# Side-chain changes in a nanobody designed against an NfeD-like domain

The starting design was a 122-residue nanobody modelled against the strands and adjoining loops of an NfeD-like C-terminal domain-containing protein from Oscillatoriales.

Target sequence: MISWFKRSDQPNHMFTCSSVQLFPTAVPGTVAEAICPGQTGWVKCQGSFWKAKLYNSSGEITLEPNQTIRAVGREGITLLVIAES

Starting binder: QVQLQESGGGLVQAGGSLRLSCAVSGSISRIYFEDWYRQAPGKQRELVASLMNGRKAAYADSVKGRFTITRDNAKNTVYLQMNSLKPEDTAVYYCHAAVSLDPDDDDYYEYWGQGTQVTVSS

Predicted structure:
């Protein structure tokens, strides 16, 4: 669950540890900068650009610019994405 | 710096409605996520609703169709409208935000409110 997060009595922390959080519903987006295995790229999602990396890739998949993807979760503010369907 | 203050909790009968508010104060460069979590006694804290980039709402299956997360940009306040409340919704509700404070800084920060109690009687 969210054991990585500090308790609410520490509201002014500048930094906290992050862990994987899956979204209840996947969010569509498109690749802006290629996402290579084990590396961060960029996507456009919900009107803004986000750093993104592959979620649970079982192969050597690269997501190319303009390719449609789904954001299935996040690690901090980095989106975890998979290829659309 | 950034503070989140919940309000609007209380005691309500099953089938009733409440609206929770989370006032966000402080200097913020970008808001990535604004969320509502809840924690019932003896249970793990769980995500209830999430607002991505101030635009895309997502909900836990247990509250879909009954709860709505929205934001008032002028007041910098996030709401959770809770309709058709059930005794199972009884919990402390926490608002949460993931933000950046400086456009030149790659770091992000997460803030939590202190929580507001919602009690639904049968």
């Amino acid at each position: 669950m969210i054991s990585w997060f500090k308790r609410s009595d520490q509201p002014n922390h500048m930094f906290t540890c992050s862990s994987v959080q899956l979204f209840p519903t996947a969010v569509p987006g498109t690749v802006a900068e290629a996402i290579c295995p084990g590396q961060t790229g960029w996507v456009k999602c919900q009107g803004s650009f986000w750093k993104a990396k592959l979620y649970n890739s079982s192969g050597e998949i690269t997501l190319e610019p303009n390719q449609t993807i789904r954001a299935v979760g996040r690690e901090g503010i980095t989106l975890l994405v998979i290829a659309e369907s | 710096q950034v503070q989140l203050q919940e309000s609007g909790g209380g005691l309500v009968q099953a089938g009733g409605s409440l609206r929770l508010s989370c006032a966000v104060s402080g200097s913020i460069s970008r808001i990535y996520f604004e969320d509502w979590y809840r924690q019932a006694p003896g249970k793990q804290r769980e995500l209830v609703a999430s607002l991505m980039n101030g635009r895309k709402a997502a909900y836990a299956d247990s509250v879909k169709g009954r709860f709505t997360i929205t934001r008032d940009n002028a007041k910098n306040t996030v709401y959770l409208q809770m309709n058709s409340l059930k005794p199972e919704d009884t919990a402390v509700y926490y608002c949460h935000a993931a933000v950046s404070l400086d456009p030149d800084d790659d770091d992000y920060y997460e803030y939590w409110g202190q929580g507001t109690q919602v009690t639904v009687s049968s």

Numbering is sequential along each chain and follows no antibody scheme. The binder's Y32 and F33 (CDR1) and M52 and N53 (CDR2) gathered around target W50. Binder R30, N53 and R55 formed hydrogen bonds to the target backbone, binder D35 formed a salt bridge with target R74, and Y108 of CDR3 lay against target G76 and I77. All structures and binding outcomes came from computation, not experiment.

## Round 1

Y59F altered a CDR2 tyrosine that grazed target P24. Given this change, the binder was predicted to bind about as well as before, and the starting design was retained. The pose shifted, but F59 still grazed P24, suggesting that the hydroxyl contributed little.

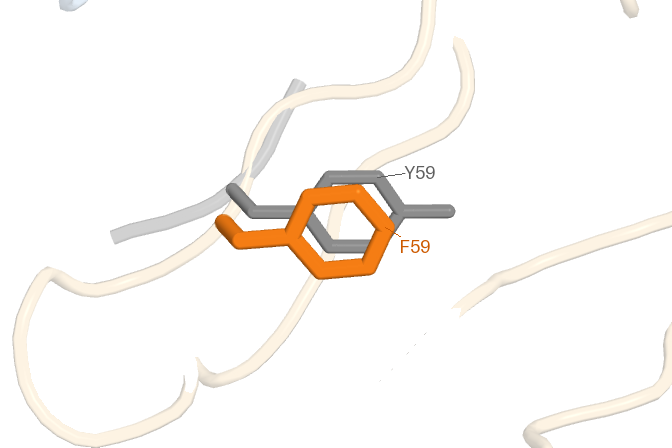
Y59F is shown with the old side chain gray and the new one orange, with no target residue (blue in close-ups) near enough to draw. Here and below, any dashes link polar atoms that lie close in one sampled model; the description keeps to bonds found in a majority of the models.

## Round 2

Y59T, Y108S and Y109K replaced binder tyrosines that respectively grazed target P24, rested on G76 and I77, and met M14. The predicted result was a loss of binding. The variant could not be placed reliably; reduced aromatic packing was a plausible cause, although no single change could be blamed.

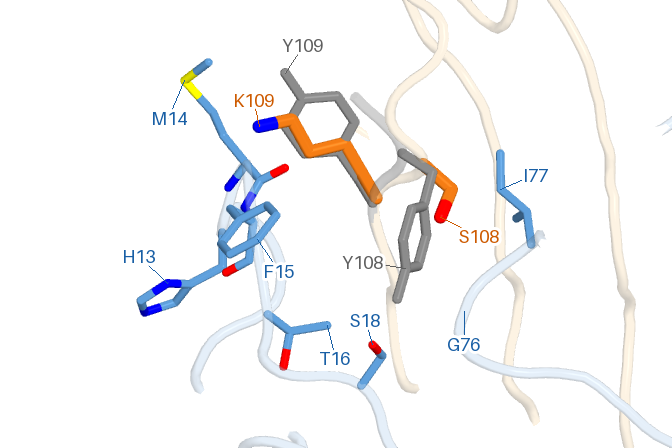
Y108S and Y109K are overlaid on the earlier pose near target M14, G76 and I77.

## Round 3

E110W replaced a CDR3 glutamate in marginal contact with target T16. Predicted binding moved sharply downward. No dependable pose emerged, and the slight original contact did not explain so large an effect.

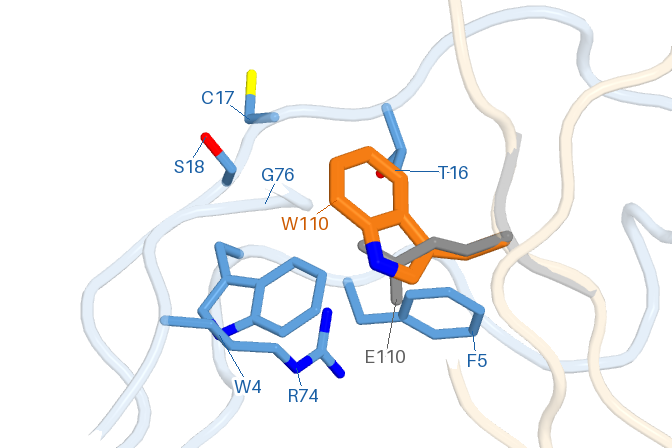
E110W is overlaid on the earlier pose near target W4, T16 and R74.

## Round 4

R30F and K56M were combined with Y59F. Binder R30 had hydrogen-bonded to the backbone of target F49, K56 had leaned on target Q46, and Y59 had skimmed target P24. As a result of these changes, computed affinity fell steeply, and the pose became uncertain. Because Y59F alone had been neutral, suspicion fell on the other two.

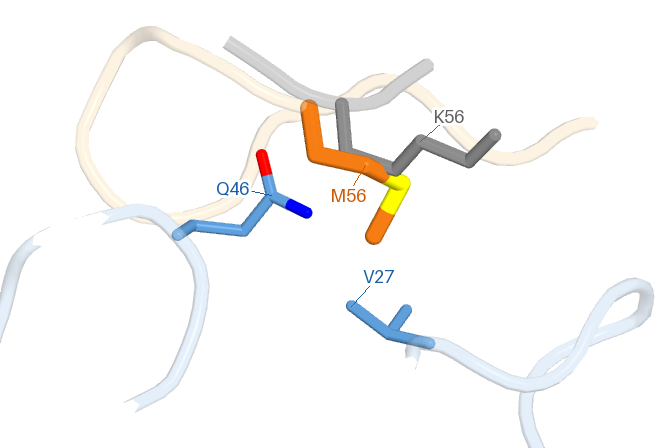
K56M is shown beside target V27 and Q46.

## Round 5

R30S alone shortened the binder side chain that reached the backbone of target F49. With serine there, the binder was expected to bind far worse. No reliable pose was found, perhaps because serine was too short to preserve the hydrogen bond.

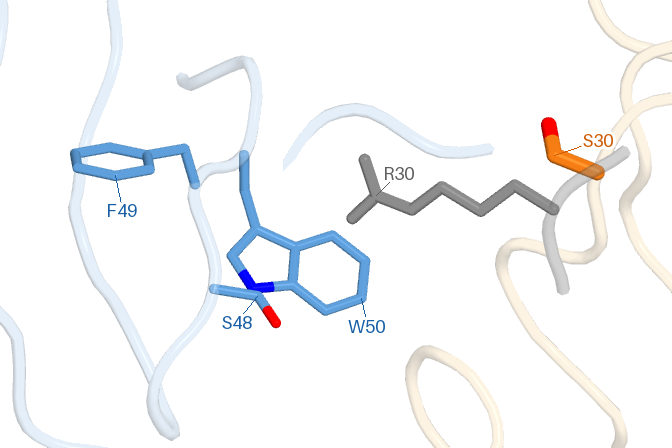
R30S is shown beside target S48, F49 and W50.

## Round 6

K56G, Y108I and E110I changed binder residues that respectively touched target Q46, covered G76 and I77, and brushed T16. The prediction was a large loss of binding, with no settled pose. Added flexibility in CDR2 or poorer packing in CDR3 could have contributed, but the effects were not separated.

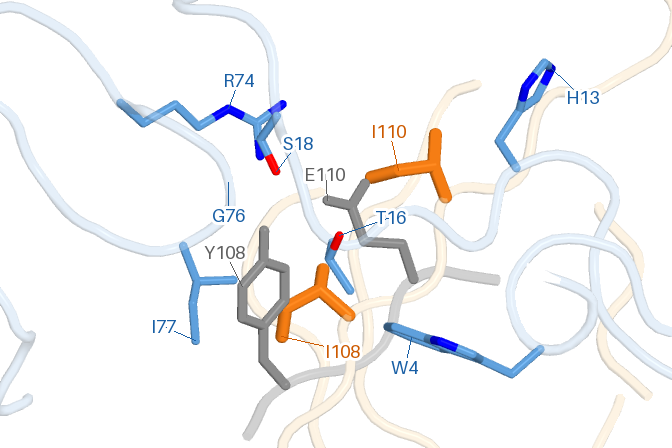
Y108I and E110I are shown near target T16, G76 and I77.

## Round 7

Y111H changed a CDR3 tyrosine that lightly touched target P11 and N12. The direction of predicted binding was downward. The variant's placement was uncertain, and those faint contacts offered no clear explanation.

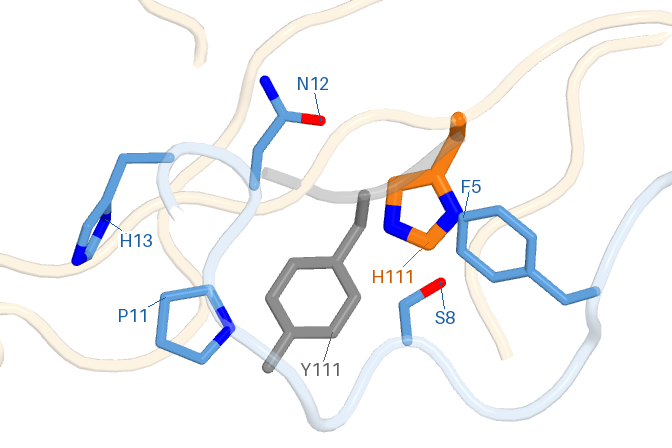
Y111H is shown near target P11, N12 and H13.

## Round 8

R30E, F33S and Y108Q were made together. Binder R30 had bonded to the target F49 backbone, F33 had nestled against target F23, W50 and R74, and Y108 had covered target G76 and I77. Modelled affinity decreased greatly, leaving no trustworthy pose. Glutamate cannot donate arginine's hydrogen bond, and two aromatic rings were also lost, so several causes were plausible.

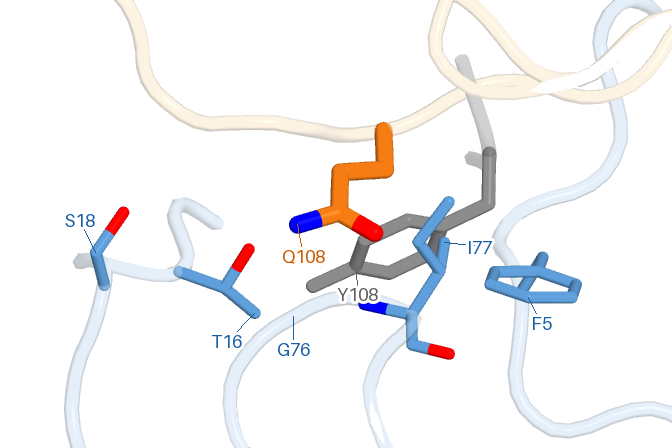
Y108Q is shown near target G76 and I77.

## Round 9

R30Y put an aromatic ring in place of the binder arginine bonded to the target F49 backbone. So changed, the binder was predicted to bind far worse, and its position was unresolved. Together with R30S, this suggested a need for arginine's flexible reach and hydrogen-bond donors, which neither a small nor a large hydroxyl-bearing residue supplied.

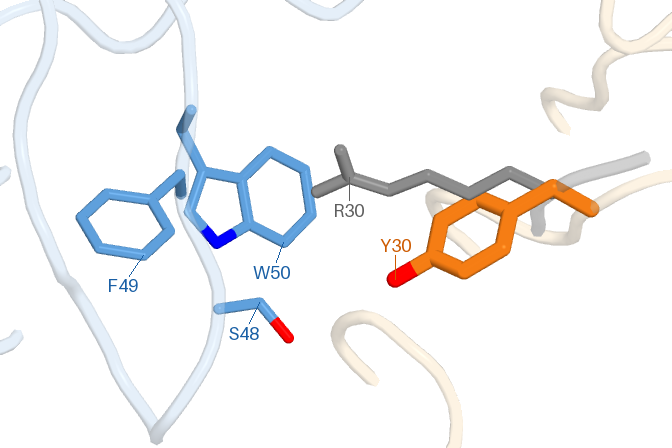
R30Y is shown beside target S48, F49 and W50.

## Round 10

F33I replaced the binder ring lying against target F23, W50 and R74. The computed verdict was a large loss of binding. No convincing pose remained, suggesting that a branched hydrophobic group could not stand in for a flat ring among these aromatic and guanidinium groups.

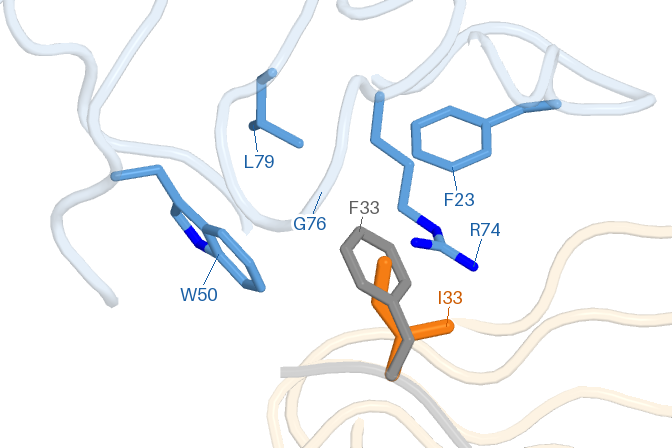
F33I is shown among target F23, W50 and R74.

## Round 11

R55H, K56L and A98L were applied to the starting design, still the best design so far. Binder R55 and K56 had both touched target Q46, with R55 also bonding to its backbone, while binder A98 had no stable contact. Predicted binding moved upward, and all three changes were carried forward.

In a shifted pose, H55 kept the arginine's contacts, L56 reached target V27 as well as Q46, and L98 met target I77. The added hydrophobic packing probably helped, although no change was tested alone.

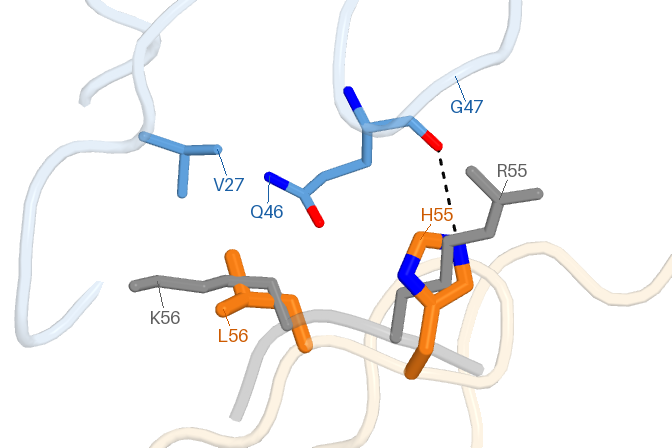
K56L and R55H are shown beside target V27, Q46 and G47.

## Round 12

F33Y added a hydroxyl to the binder ring that contacted target F23, W50 and R74. As a result, predicted affinity dropped far below that of the round 11 design. The complex could not be modelled with confidence. Taken with F33I, this implied a snug site suited to an unsubstituted ring.

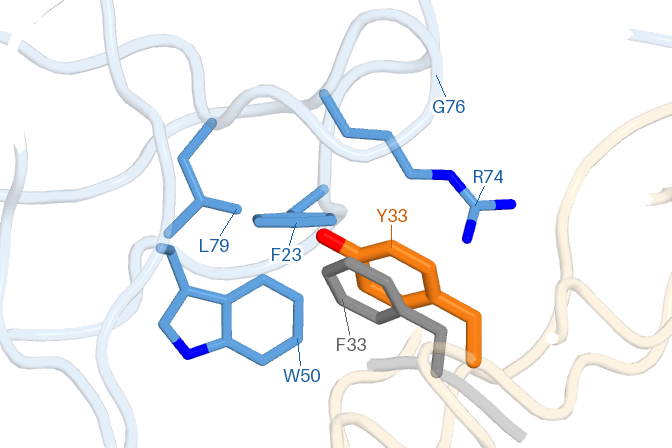
F33Y is shown among target F23, W50 and R74.

## Round 13

Y32W enlarged the CDR1 residue resting on target W50 and I77. Given tryptophan, the binder was expected to bind far worse. W32 kept the same partners, but binder N53 lost its hydrogen bond to the target Q46 backbone. Binder D35 regained its salt bridge to target R74, which the round 11 design lacked. The larger ring may have disturbed the neighbouring CDR2 contacts.

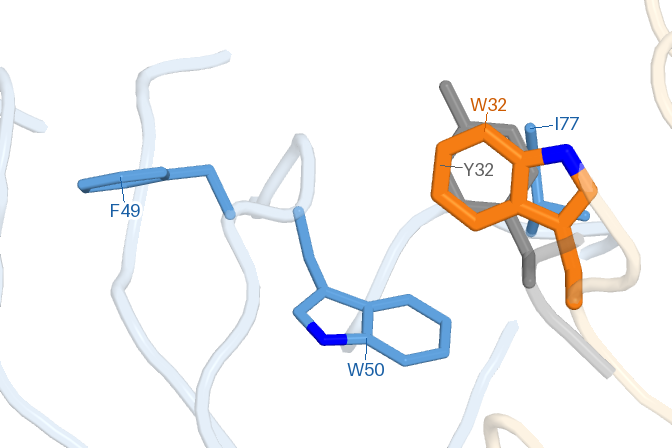
Y32W is shown beside target F49, W50 and I77.

## Round 14

E110D shortened the binder glutamate that brushed target T16, preserving its charge. The prediction was a loss of binding. The pose shifted while D110 still brushed T16, so the contacts left the result unexplained. As tryptophan had also fared poorly, glutamate may have helped to shape CDR3.

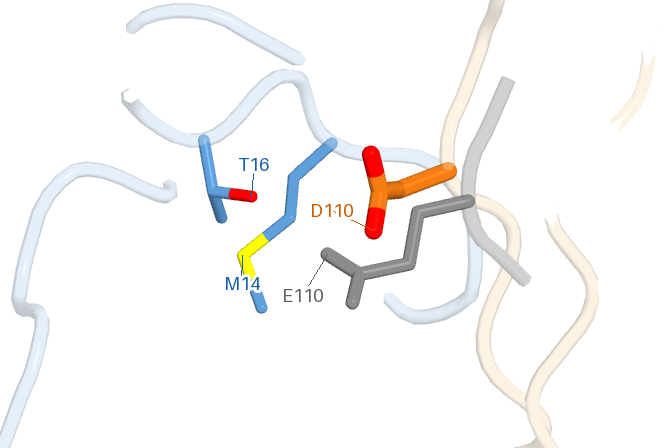
E110D is shown near target M14 and T16.

## Round 15

Y109T replaced a CDR3 tyrosine that lay against target H13 in the best design so far. Computed binding went downward. The pose shifted and T109 made no lasting target contact. Binder D35 paired with target R74 and binder L98 reached target G76, but these gains apparently did not offset the missing ring.

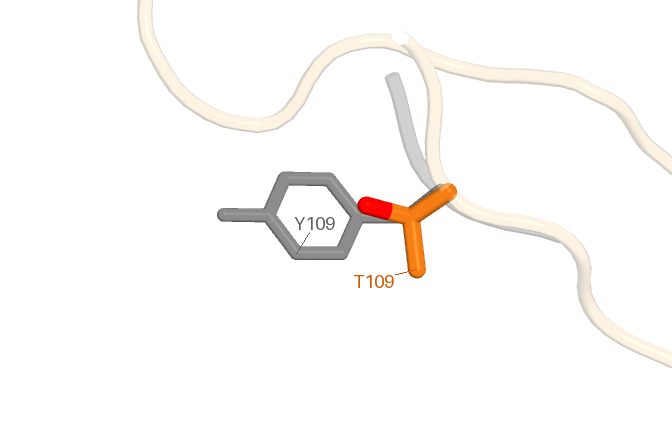
Y109T is shown with the old binder overlaid on the new pose and no target residue near enough to draw.

## Round 16

H55R restored arginine where the binder's histidine touched target Q46 and bonded to its backbone. As a result, predicted affinity increased, and the change was kept. R55 made the same contacts, while binder M52 gained one with target C45, possibly reflecting better seating of CDR2. The gain in round 11 therefore appeared to come from K56L, A98L or both.

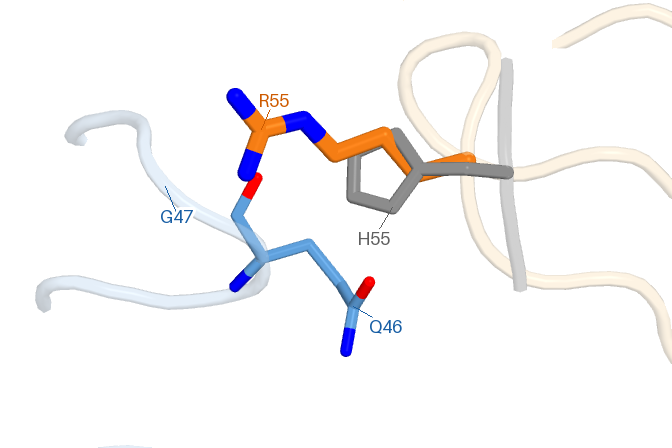
H55R is shown beside target Q46 and G47.

## Round 17

F33Y, L98E and Y108D were combined. Binder F33 had contacted target F23, W50 and R74, while binder L98 and Y108 shared target I77, with Y108 also covering G76. With these changes, the binder was predicted to bind far worse than the round 16 design, and no reliable pose emerged. F33Y had already been damaging alone, so any further cost of placing carboxylates beside nonpolar I77 remained uncertain.

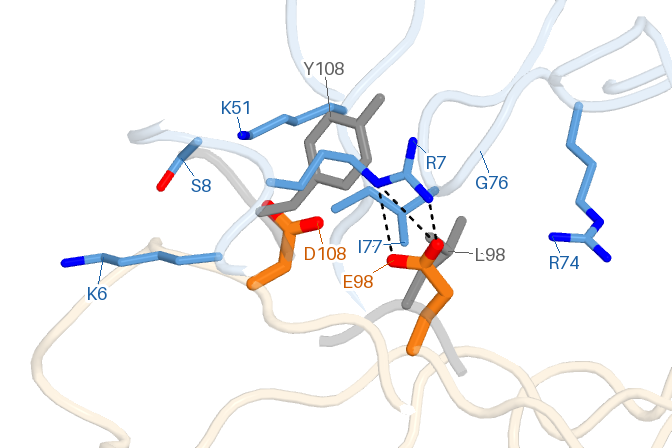
Y108D and L98E are shown near target K51, R74, G76 and I77.

## Round 18

A58F enlarged a CDR2 alanine that touched target P24. The predicted result was a gain in binding, and the change was kept. In a shifted pose, F58 spanned target F23, P24 and V27, while binder M52 lost contact with target V27 and C45. Fuller coverage of this hydrophobic patch probably outweighed those losses.

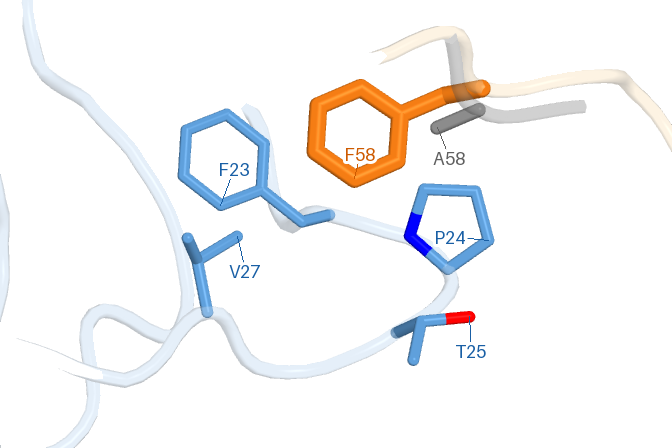
A58F is shown beside target F23, P24, T25 and V27.

## The final design and what the target favored

The best design overall carried K56L, A58F and A98L. It was predicted to bind far better than the starting design, with a confidently modelled interface.

Final binder: QVQLQESGGGLVQAGGSLRLSCAVSGSISRIYFEDWYRQAPGKQRELVASLMNGRLAFYADSVKGRFTITRDNAKNTVYLQMNSLKPEDTAVYYCHALVSLDPDDDDYYEYWGQGTQVTVSS

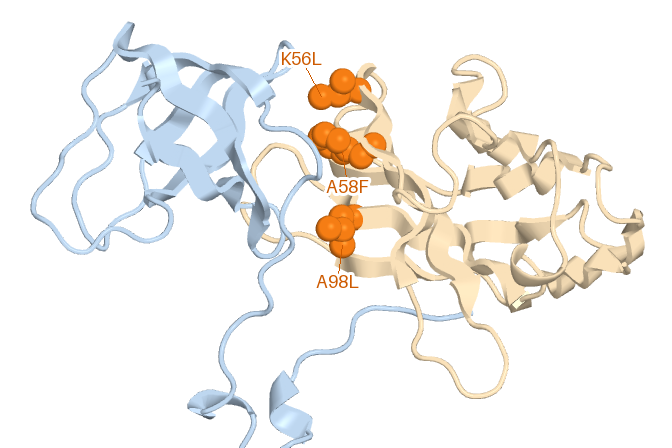
The final complex is shown with the target pale blue, the binder pale orange and the changed side chains as orange spheres.

The predictions favored preserving the binder's core of Y32, F33, M52 and N53 around target W50. Position 33 preferred phenylalanine to isoleucine or tyrosine, and position 32 preferred tyrosine to tryptophan; M52 and N53 were never varied. Arginine was the best residue tried at binder positions 30 and 55, where it bonded to the backbone of target F49 and Q46, respectively. The final model also paired binder Y37 with target Q21 and binder D106 with target K51, although neither polar contact was tested.

Around that core, the predictions favored more hydrophobic coverage: phenylalanine at binder position 58 against target F23, P24 and V27, and leucines at 56 and 98, assessed only together, against target V27 and I77. They disfavored replacing binder Y109, E110 or Y111, and every combination that removed Y108 fared poorly. Above all, they argued against resizing the CDR1 rings or giving up the binder's R30.